Scientist: The binder covers a patch of the eukaryotic protein At5g54760 where two helical stretches and their neighbouring loops mix hydrophobic side chains with acids and lysines. It is an antibody Fv, numbered sequentially along each chain.

The target is: MSELDSQVPTAFDPFADANVEDSGAGTKEYVHIRVQQRNGRKSLTTVQGLKKEYSYTKILKDLKKEFCCNGTVVQDSELGQVIQLQGDQRKNVSTFLVQAGLVKKDNIKIHGF

The starting design is: VH: QVQLQESGPGLVKPSETLSLTCTVSGFSVSSRNWHWVRQAPGKGLEWLGVILRVGMTHYNTPFTSRLTISVDTSKNQFSLKLSSVTAADTAVYYCARQNVDTIDHWGQGTLVTVSS VL: EIVLTQSPDFQSVTPKEKVTITCRASQSVGSDLHWYQQKPDQSPKLLIKHANILLSGIPSRFSGSGSGTDFTLTINSLEAEDAATYYCQQSDPILWTFGQGTKLEIK

The two are predicted to dock like this:
């Protein structure tokens, strides 16, 4: 996500309730899909909690190609590897992960829908 | 309409490599996960492995040292190679398309006999 | 590895009777248990996904139930065309497994 270019009003935080739920999600091994609105920039979609056995770079490559968007894998000290995609890709990523057989539908939490 | 067709030699000598190709029609091979499943004569279904659309593979434990599954997007095909075969590898081999977490399309199957 | 054990291995049945086939998983699979039918000399065909969801075009006499480790396929009024081998399959994203199969024959 080195190139993000948008002004997005941030009066609404679609993740407000989801942060409370995340405190319990570790025991169920959920994949969390969130949107961050950025002041003066386009939205950023994050994907957190994919299995450690997976190659995040291969998954990111396919996501970028499928959605024609920028993206990167970042390391978070608490969350591990997190995929970041330009734009609000929550629905697209959720559909892709399920259809690609990477995550069971019941194990995905989409925040802010 | 999606169609899957297995192809390859019907007879393979022991210790050699069994090689099969699945030709996919009516659908892009790059858009799904693809499986190989086999069935020895008179026996049940045995899952061999999968190649994921993202390029990763998972193989059933007994086959991890002998099995390779690969994709050729230019030919819209995916393939199986099983090395060091014995008579125990005689089976009907199916290629299959994954839909979410099931198989929604099977090839018709091809019998491969391992014999001298 | 999640082992699926079907029961019975074989059953000879009379048309119009109710048939019950079970599948037991060695560890919980939630609802991610699926049923296939394979008629002689044919490829398998998906009947039921996610324990109890009947695929389009499958006769309503087929039903599935269960969750966790214990699952059941039921054929409420057997037809002659239902003579086949039935397989359960679990869909762990890393490693799929099939049950050993249950063969149904018509008396």
């Amino acid at each position: 996500m080195s190139e993000l270019d948008s002004q997005v009003p941030t009066a609404f935080d679609p993740f407000a309730d989801a942060n409370v739920e995340d405190s319990g999600a570790g025991t169920k091994e959920y994949v969390h899909i969130r949107v961050q609105q950025r002041n003066g920039r386009k939205s950023l979609t994050t994907v957190q909690g994919l299995k450690k056995e997976y190659s995040y770079t291969k998954i990111l490559k396919d996501l970028k190609k499928e959605f024609c968007c920028n993206g990167t894998v970042v390391q978070d000290s608490e969350l591990g590897q997190v995929i970041q995609l330009q734009g609000d890709q929550r629905k697209n990523v959720s559909t892709f992960l399920v259809q690609a057989g990477l995550v069971k539908k019941d194990n995905i939490k989409i925040h802010g829908f | 309409q999606v169609q899957l067709q297995e192809s390859g030699p019907g007879l393979v000598k022991p210790s050699e490599t069994l090689s099969l190709t699945c030709t996919v029609s009516g659908f892009s091979v790059s858009s799904r996960n693809w499986h190989w499943v086999r069935q020895a004569p008179g026996k049940g279904l045995e899952w061999l492995g999968v190649i994921l659309r993202v390029g990763m593979t998972h193989y059933n434990t007994p086959f991890t040292s002998r099995l390779t599954i690969s994709v050729d997007t230019s030919k819209n095909q995916f393939s199986l190679k099983l090395s060091s075969v014995t008579a125990a590898d005689t089976a009907v081999y199916y290629c299959a398309r994954q839909n979410v977490d099931t198989i929604d399309h099977w090839g018709q199957g091809t019998l491969v006999t391992v014999s001298s | 590895e999640i082992v699926l054990t079907q029961s019975p291995d074989f059953q000879s049945v009379t048309p119009k009777e109710k048939v019950t086939i079970t599948c037991r998983a060695s560890q919980s699979v939630g609802s991610d248990l699926h049923w296939y039918q394979q008629k002689p000399d044919q490829s398998p065909k998906l009947l039921i996904k996610h324990a109890n969801i009947l695929l389009s075009g499958i006769p309503s006499r087929f039903s599935g139930s269960g969750s966790g480790t214990d699952f059941t396929l039921t054929i409420n009024s057997l037809e002659a065309e239902d003579a086949a081998t039935y397989y359960c399959q679990q869909s762990d994203p890393i490693l799929w497994t099939f049950g050993q199969g249950t063969k149904l024959e018509i008396k």

Colleague: All structures and outcomes here are computed, not measured. Binder residues carry the label heavy or light, and the rest are the target's. Each variant is compared with the working design, the best so far.

Scientist: Heavy V54 rests against I59, D62, F96 and L102, while light D92 grazes K104. True or false: heavy V54A + light D92I costs predicted binding.

Colleague: True, a great deal, and no reliable pose emerges to show new contacts. Alanine probably leaves that largely hydrophobic spot underfilled, though losing an acid near K104 may also matter.

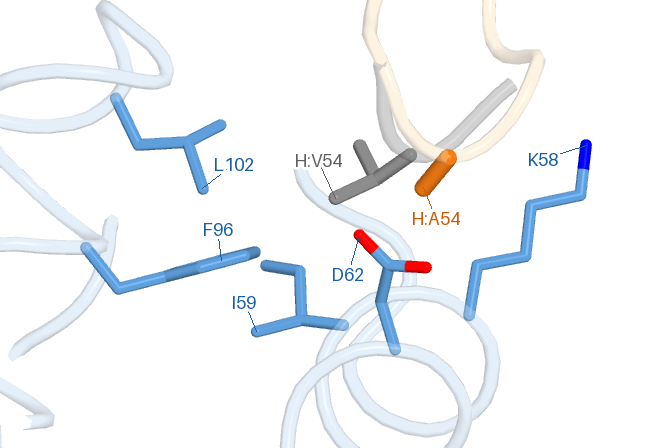
Heavy V54A is overlaid on the earlier pose, with the old side chain gray, the new one orange, and target residues including I59, D62, F96 and L102 blue. In every panel, a dashed line is a polar contact in that particular model; the text goes by what most predictions agree on, which may be fewer bonds.

Scientist: Heavy L52 just reaches L102, and light S91 brushes K104. If heavy L52K + light S91N is the only difference, does binding stay the same?

Colleague: No, it is predicted to decrease, and the pose is uncertain. A lysine may be unwelcome beside hydrophobic L102, but either swap could be responsible.

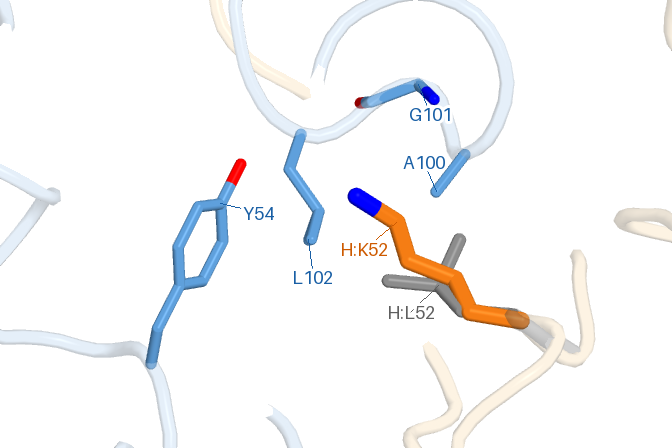
Heavy L52K is placed on the earlier pose near Y54, A100, G101 and L102.

Scientist: Heavy N33 hydrogen-bonds to the A100 backbone, and heavy G55 skims K58. Does heavy N33S + heavy G55Q make a weaker binder?

Colleague: Yes, weaker in the prediction, with no dependable structure. Serine may be too short for that hydrogen bond, or the loop may need glycine's flexibility.

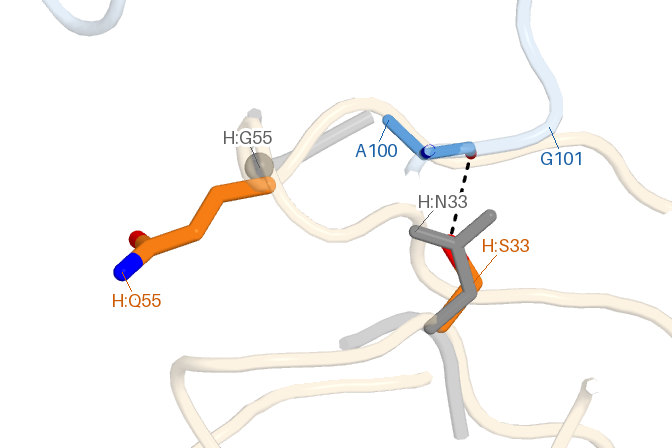
Heavy N33S + heavy G55Q appears with A100 and G101.

Scientist: Light I94 lies against K51 and Y54. Up, down or flat: binding after light I94V?

Colleague: Down, as computed, and the binder's placement is unclear. Valine is just one carbon smaller, which suggests this position needs reach to cover the tyrosine ring and the lysine's hydrocarbon stem.

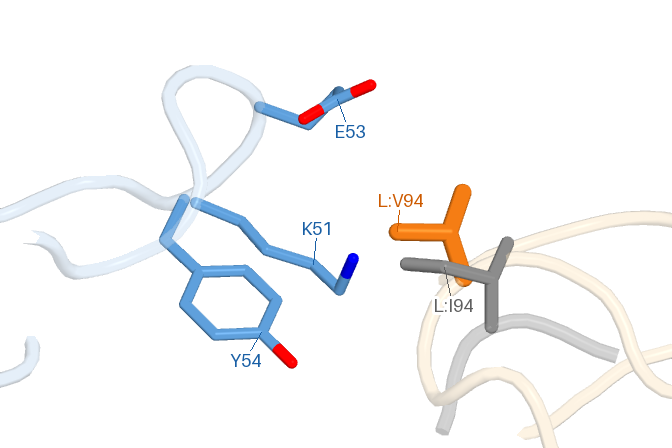
Light I94V is shown beside K51, E53 and Y54.

Scientist: Heavy M56 lies across Y54, S55 and I59, and light I94 meets K51 and Y54. Should I worry about heavy M56D + light I94M?

Colleague: Yes, binding is predicted to worsen sharply, leaving no trustworthy pose. Burying a short, charged aspartate against Y54 and I59 is plausibly costly, although the light swap may contribute.

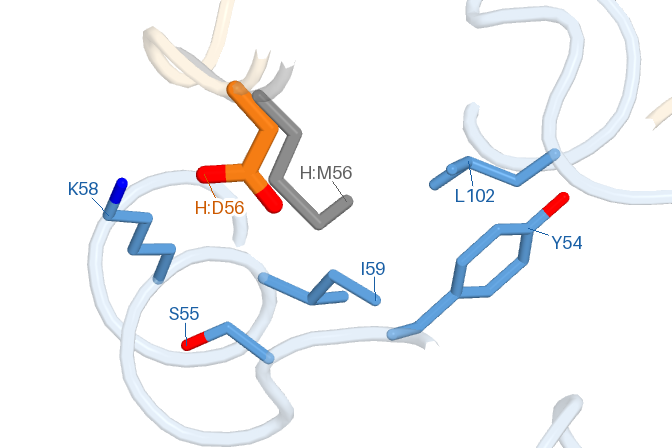
Heavy M56D is superimposed on the earlier pose by Y54, S55 and I59.

Scientist: Heavy Q98 has only a glancing contact with G101, as light D92 does with K104. True or false: heavy Q98F + light D92L loses binding.

Colleague: True, the predicted loss is large, and the new contacts are unresolved. The ring may crowd the target's backbone at G101, or the light acid may matter more than its faint contact suggests.

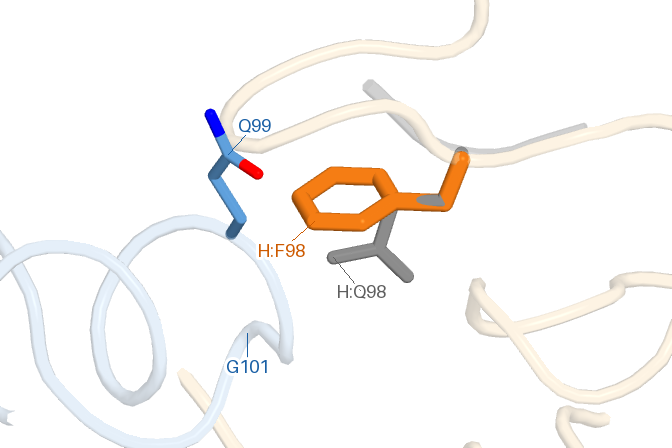
Heavy Q98F is laid over the earlier pose next to Q99 and G101.

Scientist: Heavy V100 brushes V98 and G101, while heavy T102 has no consistent target contact. With only heavy V100L + heavy T102S changed, is binding the same?

Colleague: No, it is expected to fall, and no clear pose results. Leucine may be too bulky there, but such sparse contacts explain little.

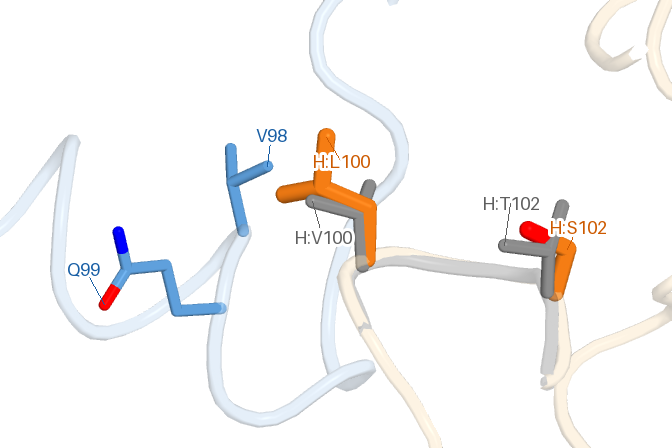
Heavy V100L + heavy T102S is set on the earlier pose with V98 and Q99.

Scientist: Heavy R53 forms salt bridges with D62 and E66 and leans on F96 and A100. Does heavy R53L weaken the binder?

Colleague: Yes, modelled binding is far weaker, with no settled pose. Leucine can pack but cannot pair with acids, so the lost positive charge is the likely cause.

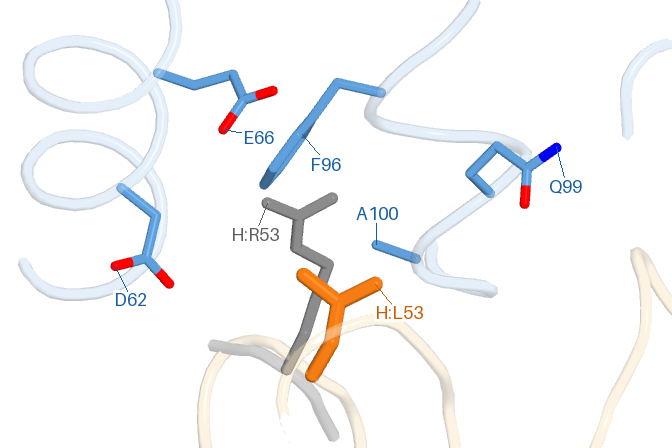
Heavy R53L is drawn among D62, E66, F96 and A100.

Scientist: Heavy M56 covers Y54, S55 and I59, and heavy V100 skims V98 and G101. Up, down or flat after heavy M56L + heavy V100L?

Colleague: Far down in the prediction, and the geometry is uncertain. Branched leucine may fit poorly where flexible methionine lies, but heavy V100L also appears in an earlier loss, so the blame stays open.

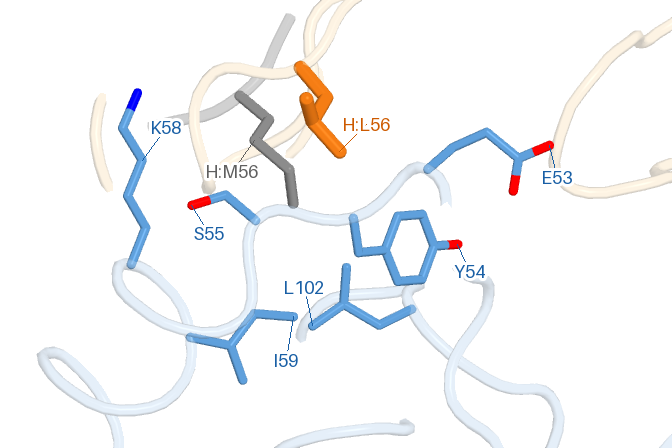
Heavy M56L appears with Y54, S55, I59 and their neighbours.

Scientist: Light V29 only grazes K104. I'm worried light V29A might wreck binding. Should I be?

Colleague: No, predicted binding is about the same. Alanine still grazes K104, so valine's extra bulk seems dispensable. Elsewhere, heavy R53 loses its contact with F96. The starting sequence remains the working design.

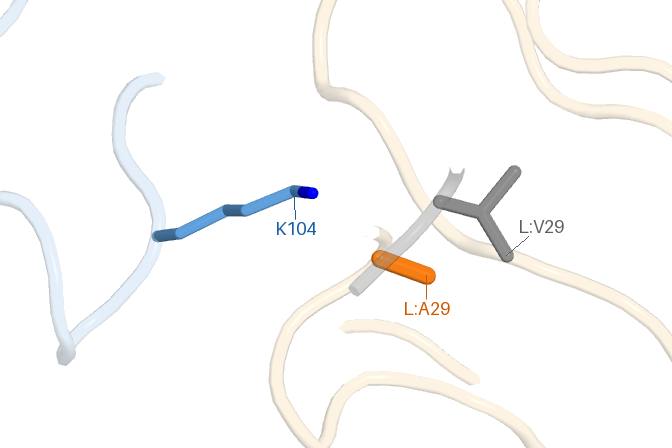
Light V29A is shown with K104.

Scientist: Neither heavy T102 nor light N52 touches the target steadily. True or false: heavy T102I + light N52S costs binding.

Colleague: False, it gains predicted binding, and both swaps enter the working design. Neither new residue makes a steady contact, and heavy R53 comes off F96, so the contacts don't explain the gain.

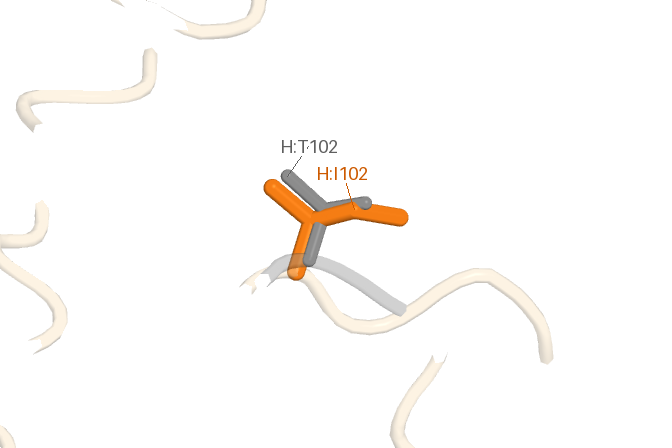
Heavy T102I is shown with no target residue near enough to draw.

Scientist: Heavy R53 now pairs with D62 and E66 and rests on A100, while heavy V100 brushes V98, Q99 and G101. If heavy R53V + heavy V100M is the only change, does binding hold?

Colleague: No, it is computed to drop steeply, without a convincing pose. Valine cannot form the salt bridges, which fits the leucine result at heavy 53, though methionine may add crowding.

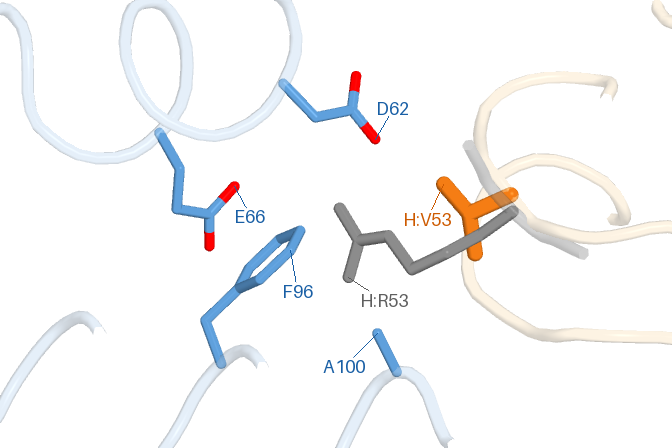
Heavy R53V is overlaid on the earlier pose amid D62, E66, F96 and A100.

Scientist: Heavy N33 bonds to the A100 backbone, and heavy Q98 just reaches G101. Is the binder weaker with heavy N33S + heavy Q98Y?

Colleague: Yes, much weaker as modelled, and its position is unresolved. Both variants with serine at heavy 33 lose, as do both with a ring at heavy 98. A lost hydrogen bond and crowding are each plausible, but neither swap is tested alone.

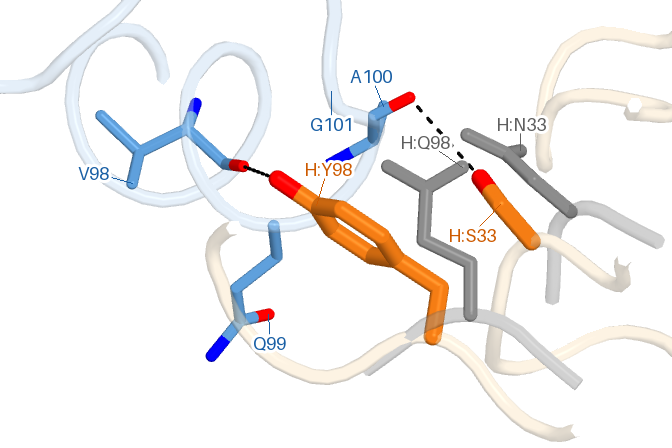
Heavy N33S + heavy Q98Y is drawn with V98, Q99, A100 and G101.

Scientist: Light S31 skims D106, and light I94 sits against K51 and Y54. Up, down or flat with light S31A + light I94L?

Colleague: Flat, by prediction, so the working design stays as it is. Alanine has no steady contact, leucine reaches E53 as well as K51 and Y54, and heavy R53 regains F96. Leucine seems tolerated, although the swaps could be offsetting each other.

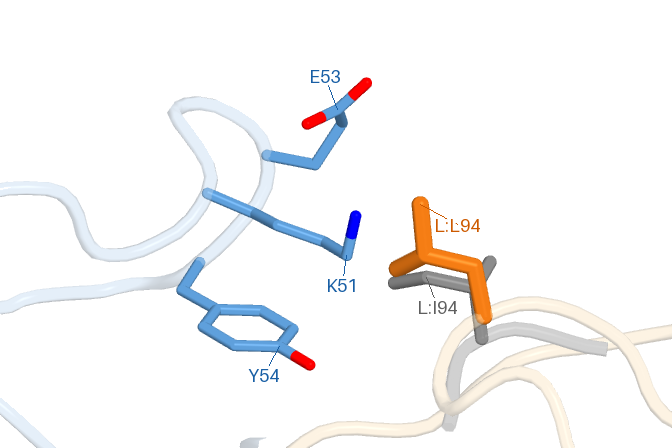
Light I94L appears beside K51, E53 and Y54.

Scientist: In the working design, heavy V54 leans on D62 and light V29 grazes K104. Is heavy V54I + light V29E cause for worry?

Colleague: Yes, expected binding is far worse, with no reliable pose. Together with the alanine variant, this hints at a tight size limit at heavy 54. However, glutamate could instead disturb the light loop by replacing a hydrophobic residue.

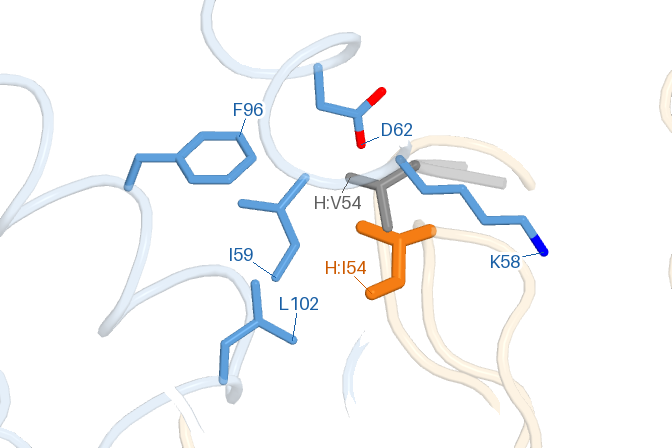
Heavy V54I is shown among K58, I59, D62, F96 and L102.

Scientist: Light S91 brushes K104, and light I94 contacts K51 and Y54. True or false: light S91D + light I94L gives up some binding.

Colleague: False, predicted binding improves, and both swaps join the working design. Aspartate forms a salt bridge with K104 and leucine spans K51, E53 and Y54, while heavy R53 loses its bridge to D62. The new charge pair is a plausible reason, since the earlier variant with this leucine is flat, but neither swap is isolated.

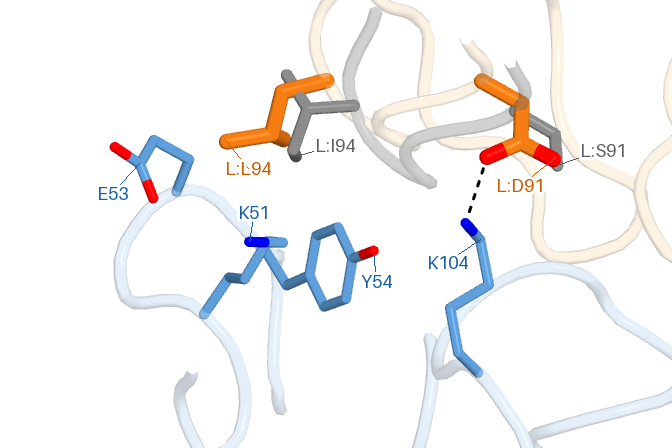
Light S91D + light I94L is drawn with K51, E53, Y54 and K104.

Scientist: Heavy H58 rests against Y54. If heavy H58F is the only difference, does binding remain the same?

Colleague: No, it is predicted to increase greatly, and the swap is kept. Phenylalanine still rests on Y54, and the heavy G55 backbone gains a hydrogen bond to the target's K58. A less polar ring probably suits the tyrosine better and may help seat the loop.

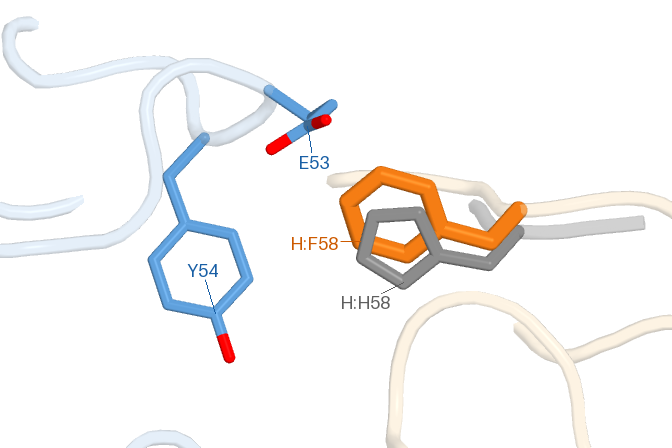
Heavy H58F appears next to E53 and Y54.

Scientist: Which design comes out best overall?

Colleague: The one carrying heavy H58F + heavy T102I + light N52S + light S91D + light I94L. It is predicted to bind far better than the start, with a confidently modelled interface.

Its sequence is: VH: QVQLQESGPGLVKPSETLSLTCTVSGFSVSSRNWHWVRQAPGKGLEWLGVILRVGMTFYNTPFTSRLTISVDTSKNQFSLKLSSVTAADTAVYYCARQNVDIIDHWGQGTLVTVSS VL: EIVLTQSPDFQSVTPKEKVTITCRASQSVGSDLHWYQQKPDQSPKLLIKHASILLSGIPSRFSGSGSGTDFTLTINSLEAEDAATYYCQQDDPLLWTFGQGTKLEIK

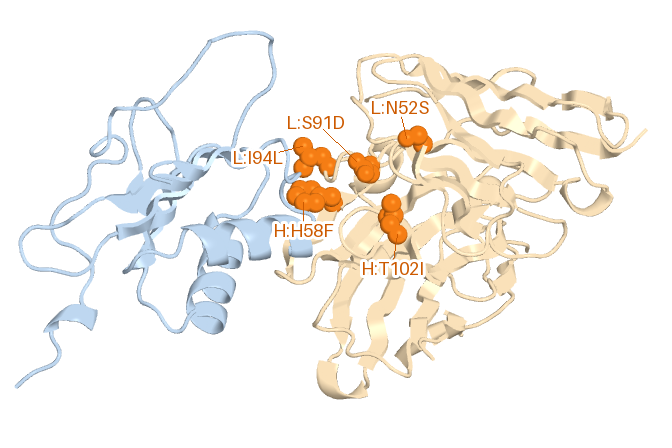
The whole final complex shows the target in pale blue, the binder in pale orange, and side chains changed from the start as orange spheres.

Scientist: So what does this target want from a binder?

Colleague: The predictions favor hydrophobic cover around Y54: phenylalanine at heavy 58, methionine at heavy 56 and leucine at light 94. They also favor matching charges, with light D32, light D91 and heavy D101 bridging to K104, and heavy R53 pairing with E66. Heavy V54 fits against D62 and F96, while hydrogen bonds link heavy N33 to the A100 backbone and the heavy G55 backbone to K58.

The clearest things to avoid, from single swaps, are trading heavy R53 for a hydrophobic residue and shortening light 94. Paired swaps argue less firmly against resizing heavy V54, replacing heavy M56, heavy N33 or light D92, and adding bulk at heavy 98 or heavy 100.